Nanobody design against ribose 1,5-bisphosphokinase

A phenylalanine on one helix is the landmark of this site on ribose 1,5-bisphosphokinase from Gammaproteobacteria. Other aromatic residues and two aspartates share the helix, and a short strand lies nearby. All structures and outcomes here are computed, so experiments might tell a different story.

Target sequence: MSKGYSFDVNGVVNAAPKADKPGQLYYVIGPSGAGKDSIISALREQFVEDLVVAHRYITRAADAGGENHVELSDDEFFIRYSRNMFAMSWQAHGMSYGIGQEVYQWMDAGLSVVVNGSRAYLDAARELFGERLVPVVVSVTP

Starting nanobody: QVQLVESGGGLVQAGGSLRLSCAASGSTFSPSIMGWYRQAPGKQRELVAAIAKSGLLIYADSVKGRFTLSRDNAKNTVYLQMNSLKPEDTAVYYCNVFKPPTYWGQGTQVTVSS

In silico complex, binder last:
């Protein structure tokens, strides 16, 4: 497994991951509310020319709150899923999540890509991306 | 957990028909997305037909008007009626159910001879 990184959003933040080579996928996981968005924003600011943050495509029930993401209807998600337009997809809490196929093109062009991922999907993501996937674990210390 | 069992494949002459079945079993069949995909030798797996939880259907352009996807929720089974078969329809056909994880059947061979 590729080398991973850990961050603690409530204490001393260890050094942000530096892209060791081009075309890596940084798969960010951590509990809800752990500050993943802040870590992702910090990574983007630090690696502007070499790093791209992938949007998540998320289905939403009416009136459901959500993070800053691309909202899709259930039917639009269905169409994109069925036409193989997602590189990664999973379900949680009655919602569907997708990461678009564009991440492959970005990685092949030498960009490093950050994905706000799911811990439950990590093993599947490792099978898809192999050594190009770098887990980034975000935690909260009381 | 979901187990998928495909059946109904075989050898058929061009112009003929086959009906594929995919029976899904396991703890839950509140399905979101179910469908059929196919893979010919040396090619990538491609969509044939899929049905959303809502009942919305999509078909690959190459099969529209010839194939019909239907679902029997009481039997947790999805069917693909394939009519007017062509040699280019020859492939292994896979059933798919989108759940964590995504489930694929083992595949059933369809061979259409000219």
């Amino acid at each position: 497994m590729s080398k991973g990184y850990s961050f603690d959003v409530n204490g001393v933040v260890n050094a942000a991951p530096k892209a060791d080579k081009p075309g890596q996928l940084y798969y960010v996981i951590g509990p809800s509310g752990a500050g993943k968005d802040s870590i992702i924003s910090a990574l983007r600011e630090q690696f502007v020319e070499d790093l791209v943050v992938a949007h998540r495509y998320i289905t939403r029930a009416a009136d459901a709150g959500g993070e800053n993401h691309v909202e899709l209807s259930d039917d639009e998600f269905f169409i994109r899923y069925s036409r193989n337009m997602f590189a990664m997809s999973w379900q949680a809490h009655g919602m569907s999540y997708g990461i678009g196929q564009e991440v492959y093109q970005w990685m092949d062009a030498g960009l490093s890509v950050v994905v706000n991922g799911s811990r439950a999907y990590l093993d599947a993501a490792r099978e898809l991306f192999g050594e190009r996937l770098v887990p980034v674990v975000v935690s909260v210390t009381p | 957990q979901v187990q998928l069992v495909e059946s109904g494949g075989g050898l058929v002459q061009a112009g003929g028909s086959l009906r594929l079945s995919c029976a899904a079993s396991g703890s839950t069949f509140s399905p979101s997305i179910m469908g059929w995909y196919r893979q010919a030798p040396g090619k990538q797996r491609e969509l044939v037909a899929a049905i959303a939880k809502s009942g919305l259907l999509i078909y690959a352009d190459s099969v529209k008007g010839r194939f019909t996807l239907s679902r029997d929720n009481a039997k947790n089974t999805v069917y693909l009626q394939m009519n007017s078969l062509k040699p280019e329809d020859t492939a292994v056909y896979y059933c798919n159910v989108f759940k964590p994880p995504t489930y694929w059947g083992q595949g059933t061979q369809v061979t259409v001879s000219s």

Residues are numbered sequentially along each chain, without an antibody numbering scheme. The landmark is target Phe78, and CDR1, CDR2 and CDR3 are the nanobody's binding loops. Every swap is made in the nanobody, on the best design so far, called the baseline.

1. In CDR2, Ala50 rests against target Phe78, and Leu56 against target Asp75, Phe78 and Ile79. What does A50K/L56D do? Prediction: The modelled interaction gets much weaker, and no reliable binding position emerges. Both swaps put charge beside a nonpolar ring, and Asp56 may also repel target Asp75, but their effects cannot be separated.

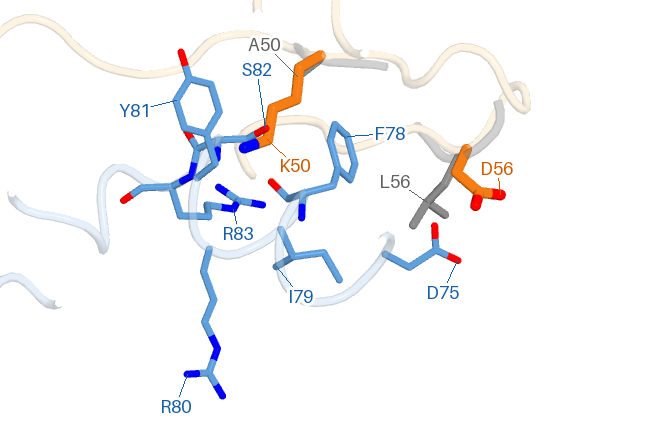
A50K/L56D is overlaid on the earlier pose near target Asp75, Phe78 and Ile79, with old side chains gray, new ones orange and target residues blue. These views use one predicted model apiece and draw its polar contacts as dashes; the text counts only contacts that most of the models share.

2. L56P/F98L changes Leu56 on the helix along with CDR3's Phe98, which contacts target Phe77, Tyr81, Ser89, Trp90 and Gln91. How does it fare? Prediction: The modelled interaction weakens sharply, leaving the placement uncertain. Proline restricts the backbone and leucine lacks a broad aromatic face, so either could spoil the packing.

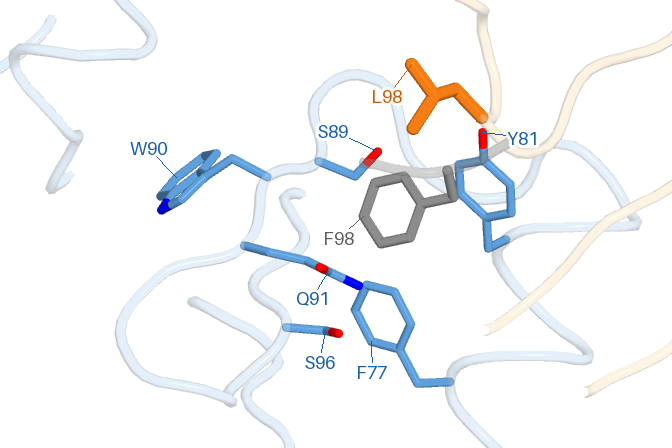
F98L is overlaid on the earlier pose beside target Phe77, Tyr81 and Trp90.

3. Ala52 touches target Phe78, Ser54 hydrogen-bonds to target Asp75, and Phe98 spans helix and strand. What follows from A52M/S54G/F98V? Prediction: A much weaker modelled interaction results, without a dependable pose. Crowding by methionine, loss of the serine hydroxyl and valine's short reach are all plausible causes.

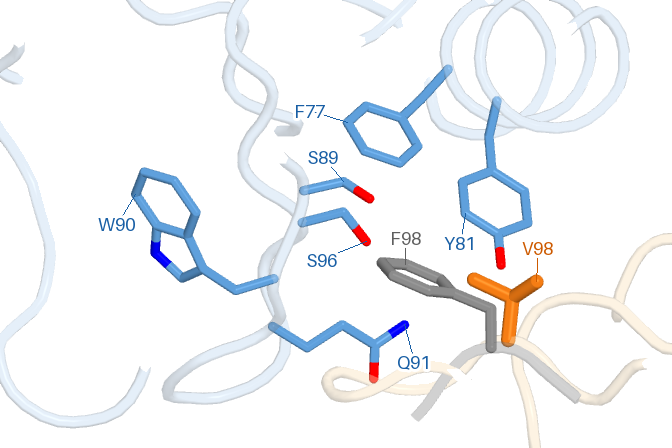
F98V is overlaid on the earlier pose among target Phe77, Tyr81 and Gln91.

4. L56I exchanges the leucine on target Asp75, Phe78 and Ile79 for its isomer. Does the difference matter? Prediction: The modelled interaction becomes far weaker, and the nanobody has no clear placement. Isoleucine is similarly hydrophobic but branches closer to the backbone, which suggests that this spot is sensitive to shape. The starting design remains the baseline.

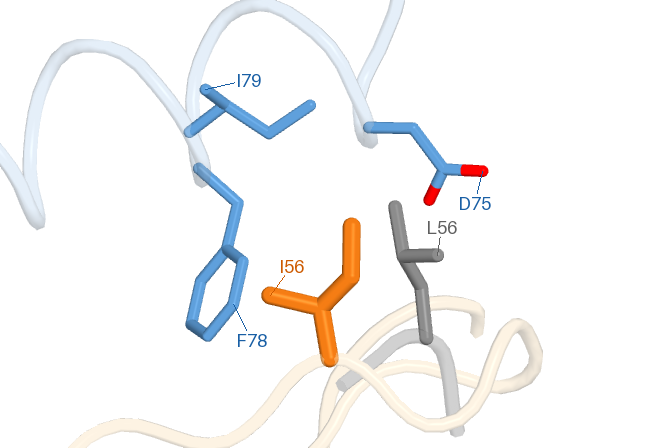
L56I is shown with target Asp75, Phe78 and Ile79.

5. Ala50 and Leu56 both touch target Phe78, while the nanobody's Asn96 hydrogen-bonds to target Tyr81. What about A50W/L56K/N96I? Prediction: The modelled interaction is far weaker, with no trustworthy pose. Tryptophan may not fit in alanine's space, lysine replaces a nonpolar contact with a charged chain, and isoleucine cannot make asparagine's hydrogen bond.

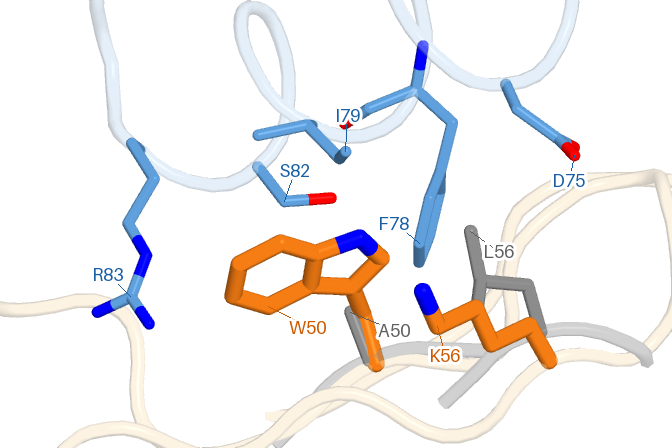
A50W and L56K are overlaid on the earlier pose near target Asp75, Phe78 and Ile79.

6. A52G removes the methyl group that CDR2's Ala52 sets against target Phe78. What is the effect? Prediction: The modelled interaction gets stronger, and this variant becomes the baseline. Gly52 only grazes the ring, and the backbone hydrogen bond from nanobody Tyr59 to target Arg83 disappears. These losses do not explain the gain, though extra room or backbone freedom may help CDR2 settle.

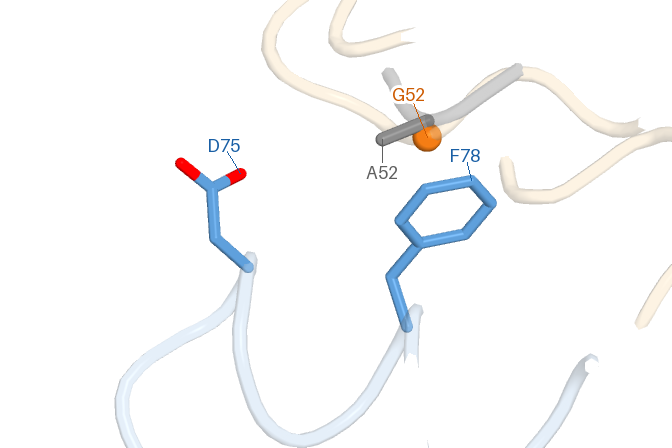
A52G is shown beside target Asp75 and Phe78.

7. Ile33 in CDR1 lies against target Phe78 and Tyr81. How does I33R compare? Prediction: The modelled interaction turns much weaker, and no convincing pose remains. A long, charged side chain probably suits this aromatic patch less well than a compact nonpolar one.

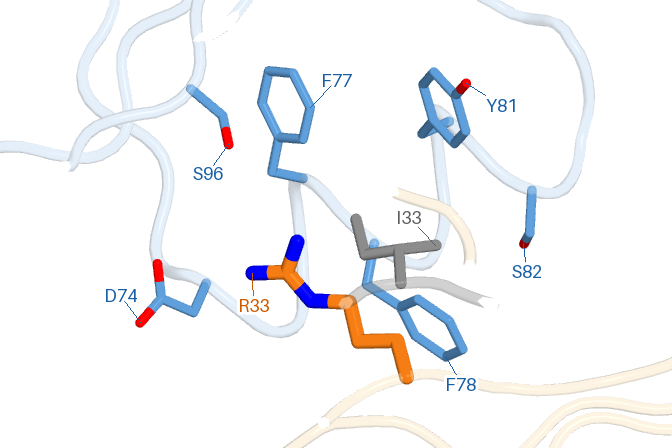
I33R is shown near target Asp74, Phe78 and Tyr81.

8. Leu56 still meets target Asp75, Phe78 and Ile79, and Phe98 now reaches target Ser96 as well as its earlier partners. Can L56F/F98L exchange their side chains? Prediction: The exchange leaves the modelled interaction far weaker and the pose unresolved. Overall composition is unchanged, so the position of each hydrophobic shape seems to matter.

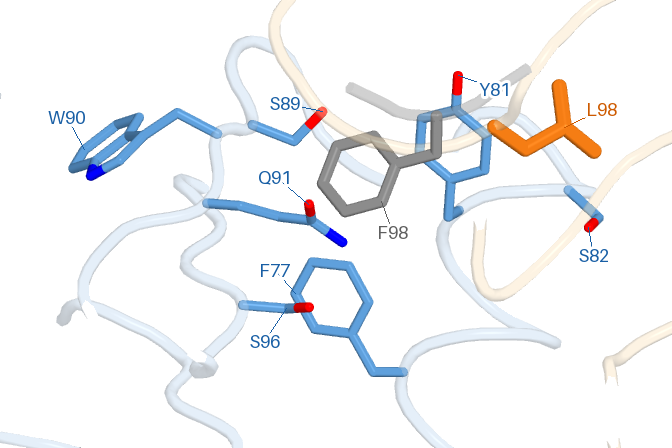
F98L is overlaid on the earlier pose near target Phe77, Tyr81 and Ser96.

9. Phe29 in CDR1 has no lasting target contact, and Pro100 in CDR3 leans on target Gln91. Where does F29Y/P100E lead? Prediction: It gives a stronger modelled interaction, and both swaps join A52G in the baseline. Tyr29 still makes no consistent contact, while Glu100 keeps the packing on target Gln91. The contacts offer no clear explanation, and neither swap can be credited alone.

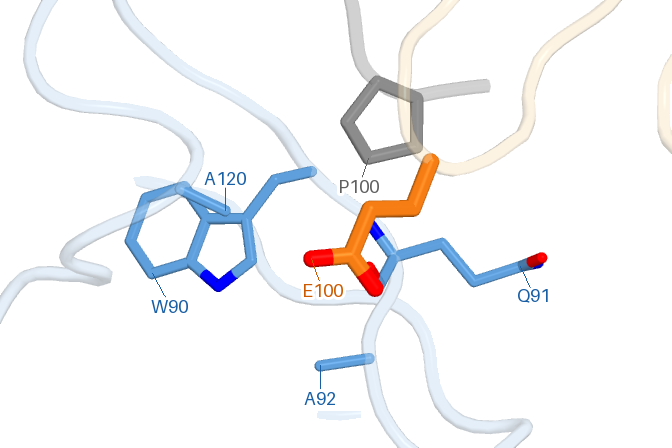
P100E is shown with target Trp90, Gln91 and Ala120.

10. L56V/F98Y shortens the side chain on target Asp75, Phe78 and Ile79 and adds a hydroxyl to the ring by target Phe77 and Tyr81. What happens? Prediction: The modelled interaction gets much weaker, with no settled placement. Valine branches early, like the isoleucine in variant 4, and may be enough to explain this. Tyrosine's own effect is unknown.

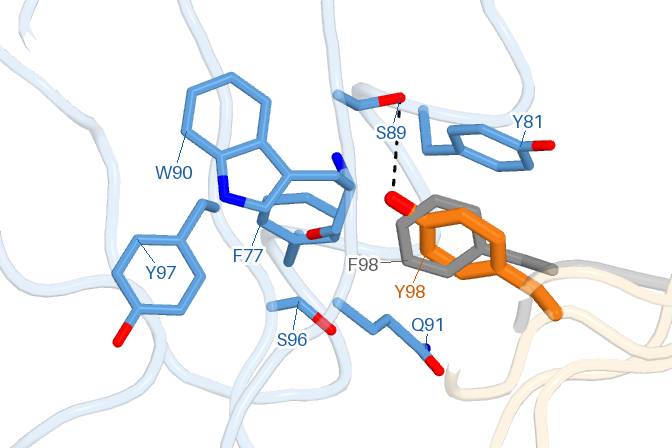
F98Y is shown among target Phe77, Tyr81 and Trp90.

11. Ile33 and Leu56 share target Phe78, while Phe98 links the helix to the strand. How does I33Y/L56R/F98M perform? Prediction: The modelled interaction is much weaker. Tyr33 touches target Phe77 and Phe78 and hydrogen-bonds to the backbone of target Asp74, but leaves Tyr81. Arg56 loses target Ile79, and Met98 keeps only target Phe77 and Tyr81. The new bond apparently cannot offset the lost packing.

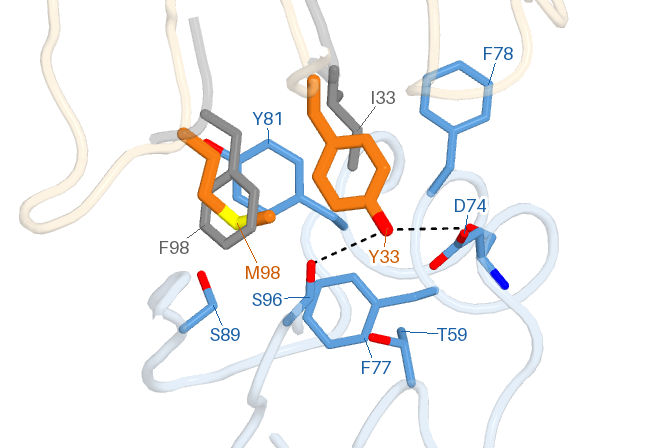
I33Y and F98M are shown with target Asp74, Phe77, Phe78 and Tyr81.

12. Tyr29 has no regular partner, Ile58 in CDR2 contacts target Phe78, and Lys99 in CDR3 brushes target Gln91. What does trimming all three with Y29S/I58V/K99A do? Prediction: The modelled interaction stays about the same, so the baseline stands. Each smaller residue repeats its predecessor's contact pattern, suggesting that the removed atoms contribute little here.

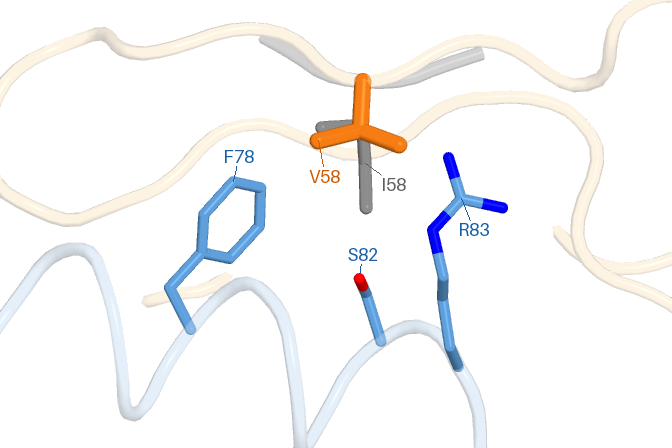
I58V is shown near target Phe78, Ser82 and Arg83.

13. I58V/P101I shortens Ile58 on target Phe78 and replaces CDR3's Pro101, which has no stable target contact. What is the result? Prediction: The modelled interaction strengthens, and both swaps are carried forward. Val58 stays on the ring, and Ile101 reaches target Tyr121. Nanobody Lys53 gains a salt bridge to target Asp74, and Ser32 hydrogen-bonds to target Gln91. Glu100 trades its packing on that glutamine for a backbone-to-backbone bond, while Phe98 loses target Ser96. The added nonpolar contact may help, but neither swap is tested alone.

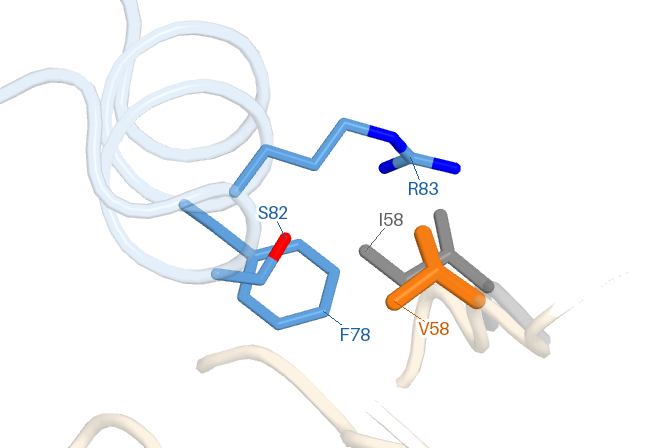
I58V is shown beside target Phe78 and Ser82.

14. Gly52 makes only glancing contact with target Phe78. What comes of giving it a side chain with G52L? Prediction: The modelled interaction weakens greatly. Leu52 does pack against the ring, but Lys53 loses its salt bridge to target Asp74, Ser54 its bond to target Asp75, and Leu56 its contact with target Ile79. Bulk here probably displaces the loop, consistent with glycine outperforming alanine.

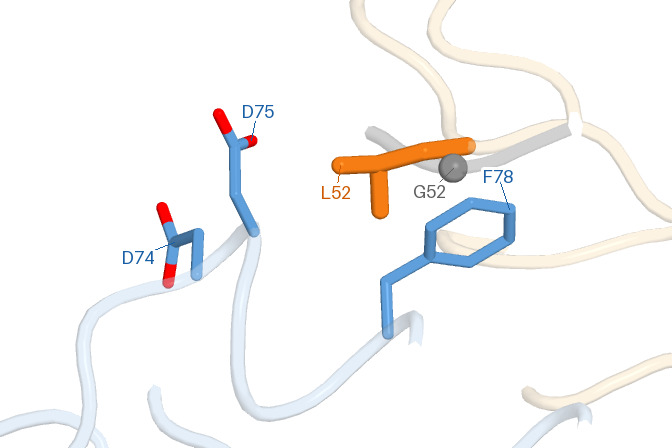
G52L is shown with target Asp74, Asp75 and Phe78.

15. I33Y/F98W enlarges Ile33, on target Phe78 and Tyr81, and Phe98, between helix and strand. How do the bigger side chains fare? Prediction: The modelled interaction gets weaker, and the baseline is kept. Tyr33 adds target Phe77 and a bond to the backbone of target Phe78, Trp98 adds target Ser96, and framework Tyr37 packs against target Ser82. However, the salt bridge from Lys53 to target Asp74 is lost. The extra bulk may fit less comfortably despite touching more.

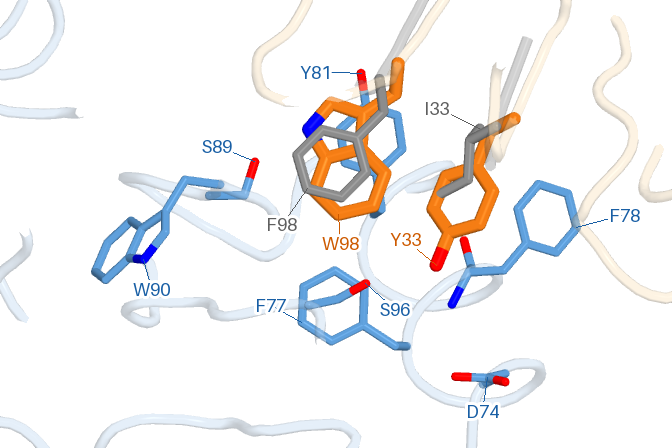
I33Y and F98W are shown among target Phe77, Phe78, Tyr81 and Trp90.

16. Thr28 has no persistent target contact, Ile33 touches target Phe78 and Tyr81, and Lys99 skims target Gln91. What does T28I/I33P/K99G bring? Prediction: A stronger modelled interaction makes this the new baseline. Ile28 finds no steady partner, and Pro33 keeps only target Phe78. Gly99 takes over from Glu100 in bonding backbone to backbone with target Gln91. Tyr29 now packs on target Gln91 and Gly94 and hydrogen-bonds to the backbone of target His93, while nanobody Asn96 loses target Tyr81. The swaps may jointly reseat CDR1 and CDR3 along the strand.

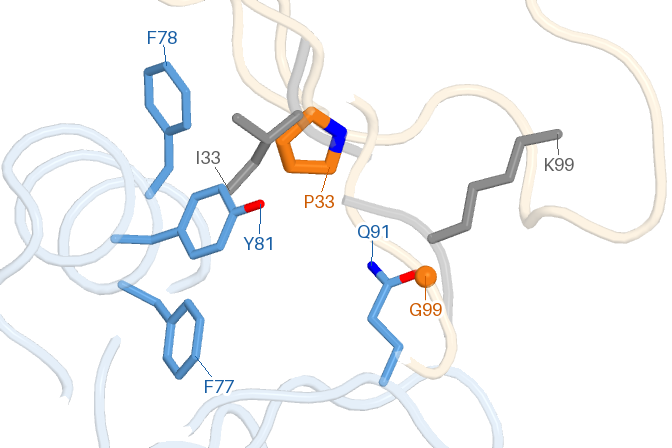
I33P and K99G are shown with target Phe78, Tyr81 and Gln91.

17. Val58 sits on target Phe78, and CDR3's Val97 lightly touches target Tyr81. What does V58F/V97I do? Prediction: The modelled interaction becomes far weaker, and the pose shifts. Phe58 contacts target Phe78 and Ser82, and Ile97 grazes target Gln91. Phe98 gains target Phe78 and a backbone bond to target Gln91, and Thr102 meets target Tyr121. But Tyr29 loses target Gln91 and His93, and Ser32 loses its bond to the glutamine. Added bulk at either position may pull CDR1 out of place.

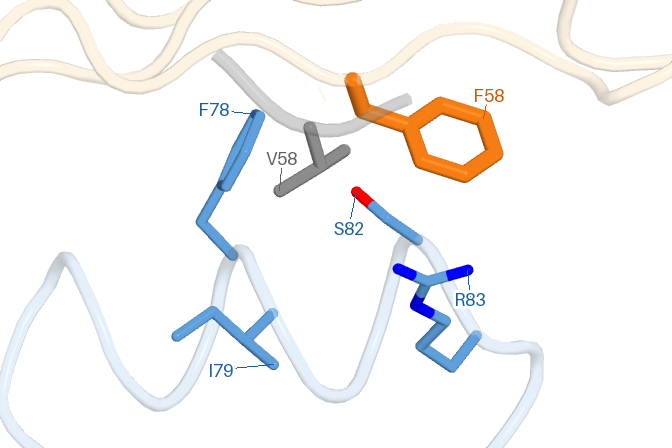
V58F is shown near target Phe78, Ile79 and Ser82.

The best design is variant 16, which carries T28I/F29Y/I33P/A52G/I58V/K99G/P100E/P101I. Its modelled interaction is far stronger than that of the start, and its interface is predicted with confidence.

Final nanobody: QVQLVESGGGLVQAGGSLRLSCAASGSIYSPSPMGWYRQAPGKQRELVAAIGKSGLLVYADSVKGRFTLSRDNAKNTVYLQMNSLKPEDTAVYYCNVFGEITYWGQGTQVTVSS

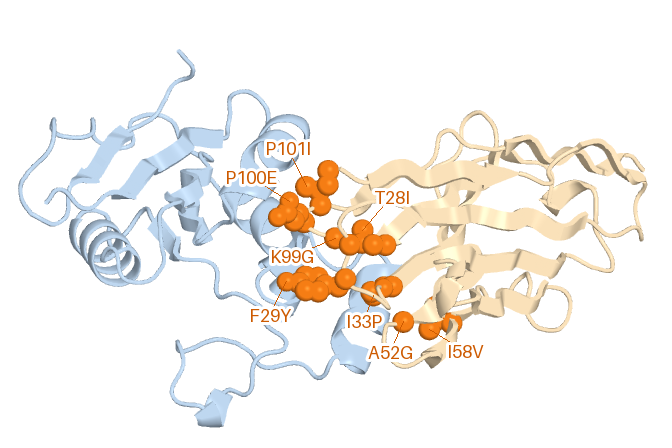
The whole final complex is shown with the target pale blue, the nanobody pale orange and the changed side chains as orange spheres.

For this target, the predictions favor compact nonpolar residues around its Phe78: the nanobody's Pro33, Ala50, Leu56 and Val58, with glycine leaving room at 52. They also favor Phe98 across target Phe77, Tyr81 and the strand. Every variant replacing Leu56 or Phe98 has a weaker modelled interaction, although Phe98 is never changed alone.

Around this core, the favored design uses polar partners. Lys53 and Ser54 meet target Asp74 and Asp75, while Tyr37 and the Tyr59 backbone bond to target Ser82 and Arg83. Ser32 and the Gly99 backbone hold target Gln91, Tyr29 reaches the backbone of target His93 and Gly94, and Thr102 bonds to target Tyr81. At the edge, nonpolar Ile101 rests on target Tyr121.

The predictions argue against bulk at 52, arginine at 33 and even isoleucine at 56. More tentatively, they discourage other large or charged side chains around target Phe78, and added contacts that cost the loops their existing polar bonds.